User: What is the target, and where does the binder sit on it?

Reply: It is the glycine cleavage system H protein from Rhizobium etli. The site combines exposed hydrophobic side chains with acidic ones, spread over strands, loops and short helical stretches. Every structure and effect described here is computed by a model, and none is measured.

User: Here are the sequences, the binder being an 87-residue minibinder.

Target: MLKFTAEHEWLELDGDVATVGITTYAVEQLGDLVFVELPEVGKSFSKNDDAATVESVKAASEVYCPLDGEITAVNDAIVADPSLINSDPQGAGWFFKLKLKNRADADGLLDEAAYKELIA

Starting binder: SSASKLSEEEQRELFESVLEELERKDPRLLESFERFVEGEISIQEVMKIFTAIVAKYFPNIDRKLQTIVLRQYLKLLKAIQELRERQ

Here is the predicted structure of the unmutated complex.
């Protein structure tokens, strides 16, 4: 199940675990990415906490934790090669996996149609 | 965690120490930097090369120290790129 935030994060839900990244729209606004900092596995975040950082040639941006949860995995491949985010932002360009504190919180996030309306 | 509390000066000193060691160990560091300065490769390409060199010679580096080193190199590259664009 695919969900989105107004801050241009996507979530792919599988049970109570979300895979999180930034949208194609966010990547287009940032440009070529050159640096990524990911959170520590095992760290807990509240919704809207700063969880990761991305940097392009022209800008740096925070990636917010979209829901309350605990980091269970991070994508070391995008640290080694941030251009994976440029080429496949909603696939191989994923950032971290988040074990949700309360899975029902995801119901308040945007579906794809609502997100497309937001960025139109 | 103690790495995230380093002052800007301490971060620069760490970076310079790492850079000096990598320069002695891997000719790709200087070669890729020079190609970047000459406009032959992009900042994205040179950062990827630098990240690979750091991983090769410091495979057990603390993640926060790695972040400091990578961000310091990126800061240097961005400064060079900005100077070229003003000319």
């Amino acid at each position: 199940m695919l969900k989105f935030t107004a801050e241009h994060e996507w979530l792919e839900l599988d049970g109570d675990v979300a895979t999180v990244g930034i949208t194609t729209y966010a990547v287009e606004q940032l440009g070529d990415l050159v640096f990524v900092e990911l959170p520590e596995v095992g760290k807990s975040f509240s919704k809207n906490d700063d969880a990761a950082t991305v940097e392009s040639v022209k800008a740096a941006s925070e990636v917010y934790c979209p829901l309350d949860g605990e980091i269970t995995a991070v994508n070391d491949a995008i640290v080694a090669d941030p251009s994976l985010i440029n080429s496949d932002p909603q696939g191989a360009g994923w950032f971290f996996k988040l074990k949700l504190k309360n899975r029902a919180d995801a119901d308040g996030l945007l579906d794809e149609a609502a997100y497309k309306e937001l960025i139109a | 965690s103690s790495a995230s509390k380093l002052s800007e000066e301490e971060q620069r000193e760490l970076f310079e120490s790492v850079l000096e060691e990598l320069e002695r160990k891997d000719p790709r560091l200087l070669e890729s930097f020079e190609r970047f300065v000459e406009g032959e490769i992009s900042i994205q390409e040179v950062m990827k090369i630098f990240t690979a060199i750091v991983a090769k010679y410091f495979p057990n580096i603390d993640r926060k120290l790695q972040t400091i080193v990578l961000r310091q190199y990126l800061k240097l590259l961005k400064a060079i790129q900005e100077l070229r664009e003003r000319q």

How do they meet?

Reply: Through binder helices 3 and 4. On helix 3, Gln44 hydrogen-bonds to target Asn86 and the Leu33 backbone, while Lys48 pairs with target Asp81. On helix 4, Thr67, Leu70 and Arg71 gather around target Phe35, Leu74 rests on target Val34, and Arg71 and Lys78 form salt bridges with target Glu55.

User: Call the best design so far the template, with each swap made on it. What does p.Arg71Lys do in the first round?

Reply: Predicted binding is unchanged, so the template stays. Lysine still lies against target Phe35 but gives up the salt bridge to Glu55, which suggests that this bridge is dispensable.

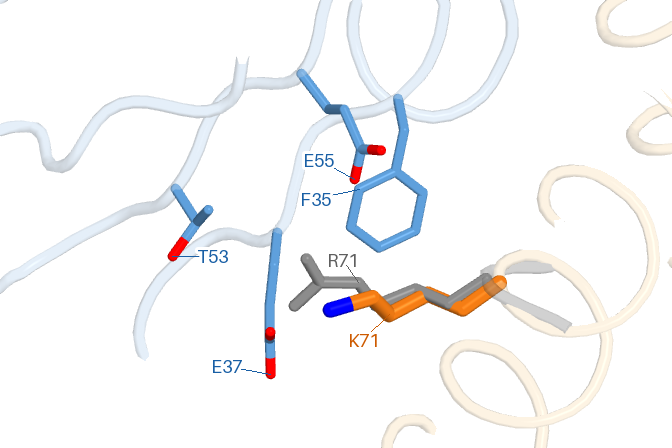
Binder p.Arg71Lys near target Phe35, Glu37 and Glu55, with the old side chain gray, the new one orange and target residues blue. Throughout, dashed lines are the polar contacts of just the one model drawn; the description keeps to bonds found in a majority of the models.

User: And p.Thr51Ala, on helix 3?

Reply: That is a predicted gain, and it becomes the template. Threonine only grazes target Val79 and Ala80, whereas alanine settles against Ala80. A small nonpolar side chain probably fits this hydrophobic spot better. Elsewhere, binder Arg63 reaches target Val74 and Arg71 pairs with target Glu37, though Leu74 leaves target Glu55.

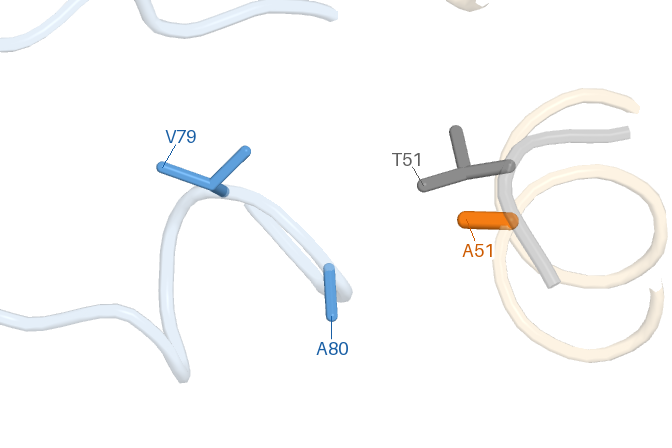
Binder p.Thr51Ala beside target Val79 and Ala80.

User: What about p.Val37Ala, on helix 2?

Reply: It makes no real difference to predicted binding and is dropped. Neither side chain has a lasting contact with the target.

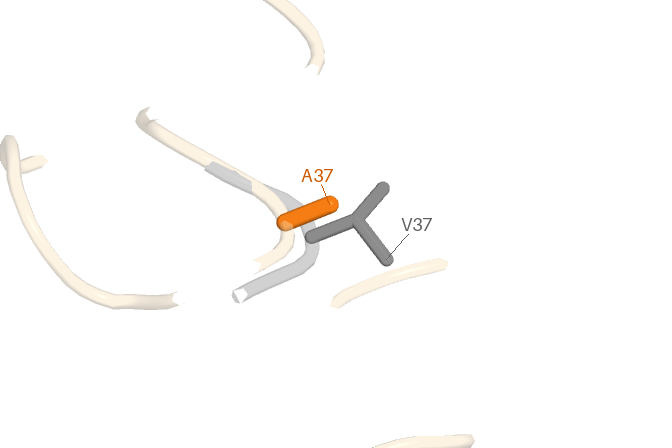
Binder p.Val37Ala, with no target residue near enough to draw.

User: How does p.Lys78Pro fare on helix 4?

Reply: It is a poorer predicted binder, so Lys78 stays. The salt bridge to target Glu55 disappears, proline offers no contact in return, and binder Gln44 slips off target Val34. Proline may also disturb the helix, so the lost charge need not be the whole cause.

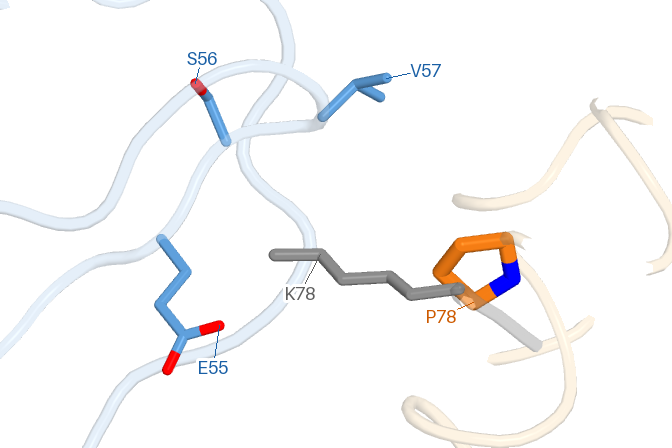
Binder p.Lys78Pro near target Glu55, Ser56 and Val57.

User: One turn back along that helix, what does p.Leu74Arg do?

Reply: It causes a large predicted loss and is discarded. Leucine sits against target Val34 and Phe35; with arginine, the model cannot place the binder reliably. Burying a charge on that hydrophobic patch is probably costly, even with acidic residues nearby.

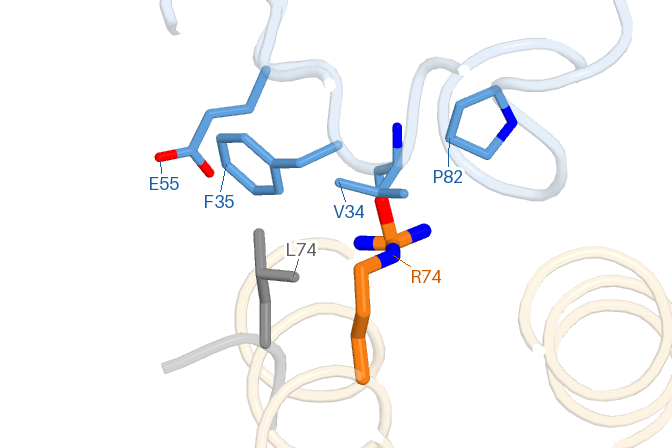
Binder p.Leu74Arg among target Val34, Phe35, Glu55 and Pro82.

User: And p.Met47Tyr, on helix 3?

Reply: Predicted binding is sharply reduced, and Met47 remains. Methionine just brushes target Val34, while tyrosine presses on Phe35 and Pro82. But binder Gln44, Arg63 and Thr67 lose their contacts with target Val34, Val74 and Phe35, respectively. The rigid ring seems to take up room that the surrounding interface needs.

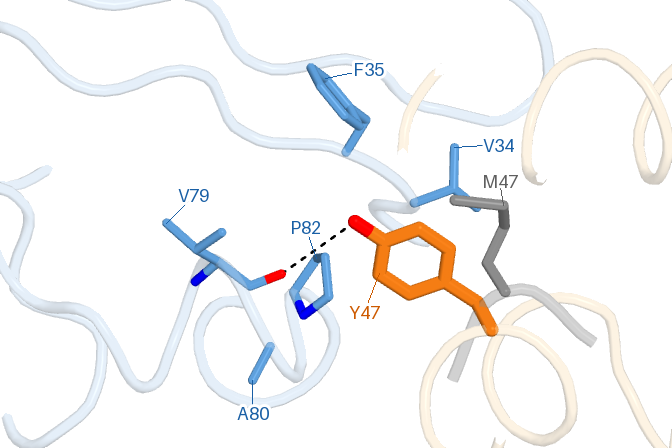
Binder p.Met47Tyr among target Val34, Phe35, Ala80 and Pro82.

User: What comes of p.Ile43Met, on the same helix?

Reply: A large predicted gain, making this the new template, with Ala51 retained. Isoleucine hardly reaches target Val34, but methionine lies against both Val34 and Val57. Its longer, unbranched chain plausibly spans a hydrophobic gap. Binder Lys64 and Leu74 also pick up target Glu40 and Glu55, respectively, while Gln44 loses target Val34 and Arg63 loses target Val74.

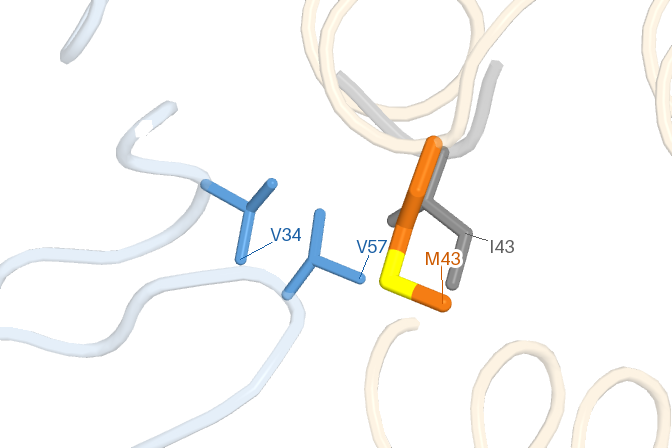
Binder p.Ile43Met beside target Val34 and Val57.

User: What does p.Glu23Leu do on helix 1?

Reply: Predicted binding holds level, and the template stands. Neither residue engages the target. Binder Arg63 regains target Val74, to no evident benefit.

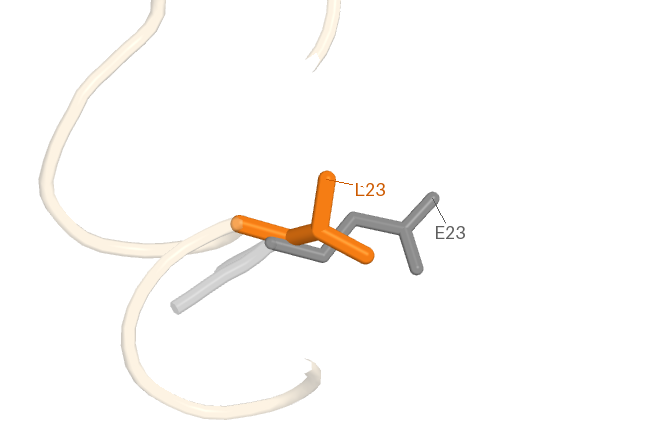
Binder p.Glu23Leu, with no target residue within drawing range.

User: And p.Ile68Val, on helix 4?

Reply: The prediction is essentially the same, so Ile68 stays. Although this helix faces the target, neither side chain at this position makes steady contact.

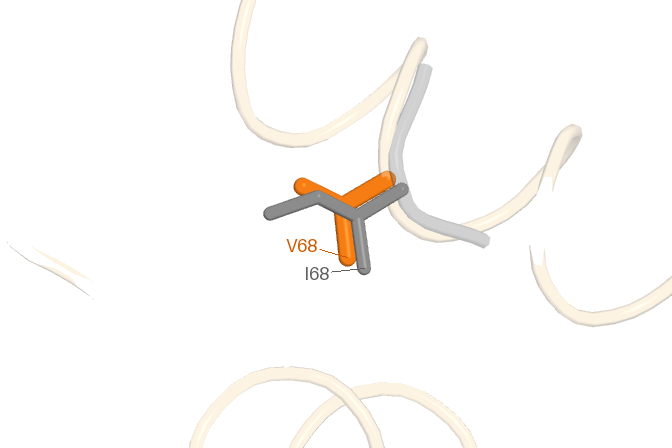
Binder p.Ile68Val, with no target residue close enough to show.

User: What about p.Ala3Gln, in the N-terminal loop?

Reply: It is neither a better nor a poorer predicted binder, and is set aside. Both residues stay clear of the target, though binder Arg71 recovers its bridge to target Glu55.

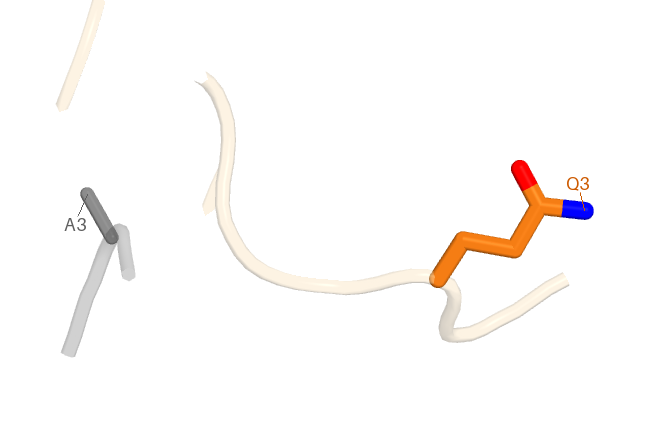
Binder p.Ala3Gln, with the old binder laid onto the new pose and no target residue near enough to draw.

User: How does p.Glu16Met do on helix 1?

Reply: Predicted binding is unchanged, so Glu16 remains. Neither it nor methionine holds on to the target. The bridge from binder Arg71 to target Glu55 appears again without an accompanying gain.

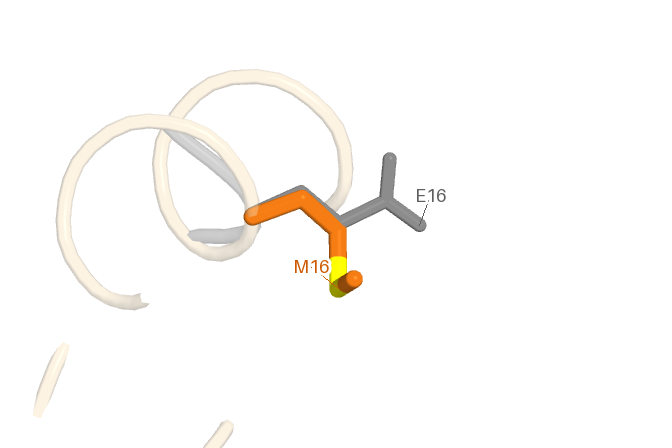
Binder p.Glu16Met, with no target residue in range.

User: And p.Arg63Ile, on helix 4?

Reply: There is no clear predicted gain or loss, and Arg63 stays. Its salt bridge to target Asp76 gives way to isoleucine packing against Asp76 and Val79, and binder Leu70 also reaches Val79. The hydrophobic contact may offset the lost charge pair.

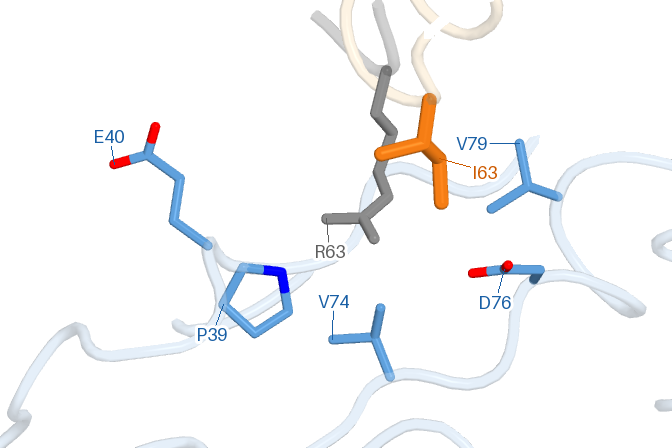
Binder p.Arg63Ile near target Val74, Asp76 and Val79.

User: What happens with p.Arg71Pro?

Reply: The result is a far poorer predicted binder, which is not kept. Proline still touches target Phe35 but cannot pair with Glu37. Binder Ala51, Lys64 and Thr67 lose target Ala80, Glu40 and Phe35, respectively, although Lys78 gains packing on target Glu55 and Val57. Since lysine was tolerated here in the starting design without a salt bridge, distortion of helix 4 is the likelier cause.

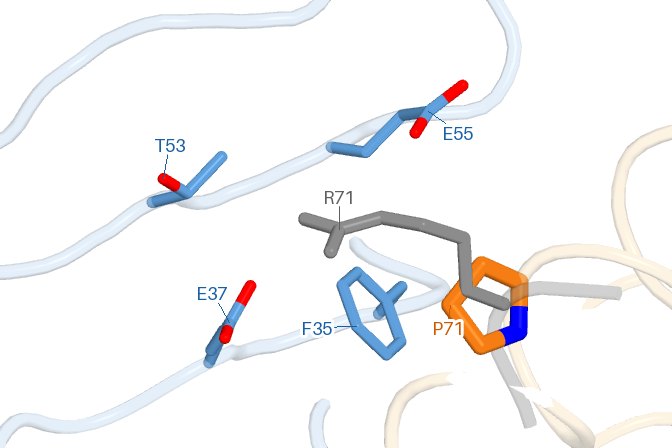
Binder p.Arg71Pro near target Phe35, Glu37 and Glu55.

User: And p.Lys25Arg, on helix 1?

Reply: It leaves predicted binding where it was, and the template too. Neither residue contacts the target steadily, and binder Arg71 once more finds target Glu55 to little effect.

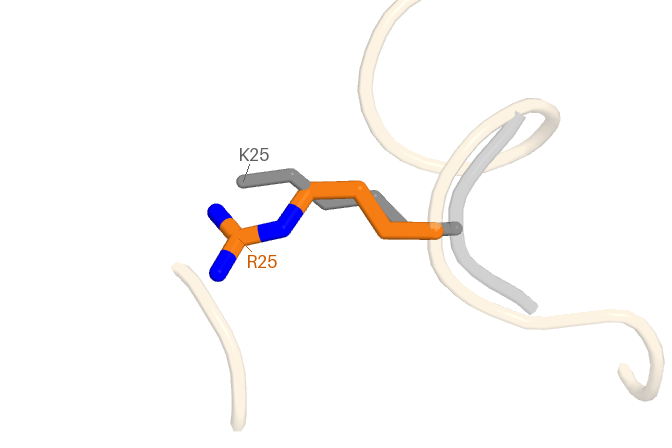
Binder p.Lys25Arg, with no target residue close enough to draw.

User: What does p.Gln66Met do on helix 4?

Reply: The predicted effect is negligible, so Gln66 stays. Both side chains merely skim target Val79, so the added hydrophobicity apparently finds little to grip. The bridge between binder Arg71 and target Glu55 returns here too.

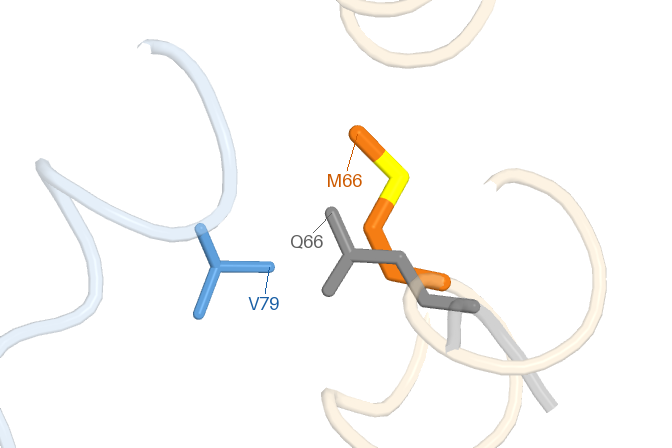
Binder p.Gln66Met beside target Val79.

User: How about p.Ser2Tyr, in the N-terminal loop?

Reply: Predicted binding is about the same, and the swap is left out. Like serine, the aromatic ring finds no lasting partner on the target.

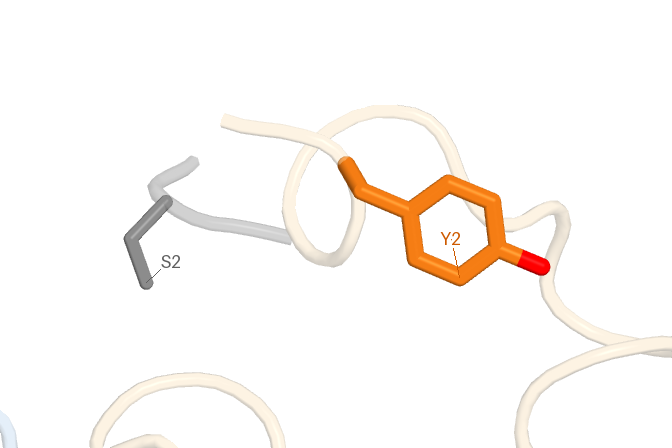
Binder p.Ser2Tyr, with the old binder laid onto the new pose and no target residue in range.

User: And p.Gln81Glu, on helix 4?

Reply: This round is neutral for predicted binding, so Gln81 remains. Glutamate loses the faint contact that glutamine makes with target Val57, which presumably contributes little.

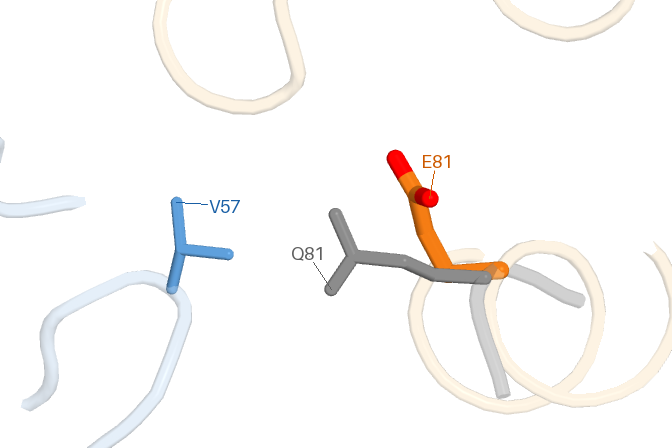
Binder p.Gln81Glu near target Val57.

User: Which design comes out best overall?

Reply: The template carrying p.Thr51Ala and p.Ile43Met. It is a far better predicted binder than the start, with a confidently modelled interface.

Its sequence: SSASKLSEEEQRELFESVLEELERKDPRLLESFERFVEGEISMQEVMKIFAAIVAKYFPNIDRKLQTIVLRQYLKLLKAIQELRERQ

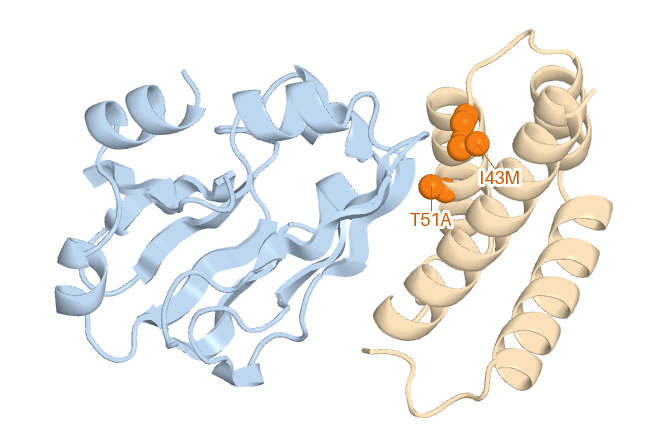
The whole final complex, with the target pale blue, the binder pale orange and the changed side chains, Met43 and Ala51, as orange spheres.

User: So what does this target want from a binder?

Reply: The predictions favor a closely fitted hydrophobic center. Binder position 43 suits a long, flexible nonpolar side chain reaching target Val34 and Val57, position 51 a small one against target Ala80, and position 74 a leucine on target Val34 and Phe35. Binder Thr67, Leu70 and Arg71 also cover Phe35.

Around that center, binder Lys48, Arg63, Lys64, Arg71 and Lys78 pair with target Asp81, Asp76, Glu40, Glu37 and Glu55, respectively, and Gln44 supplies hydrogen bonds. Not every charge pair appears necessary, since position 63 accepts isoleucine and position 71 accepts a lysine that forms no bridge. Binder positions 44, 48, 64, 67 and 70 are never swapped, so their roles rest on modelled contacts alone.

The predictions argue against arginine at binder position 74, a bulky ring at 47, and proline at 71 or 78. Swaps away from the interface leave predicted binding essentially unchanged, so the best prospects lie in adjusting side chains that almost fit the target, without crowding their neighbors.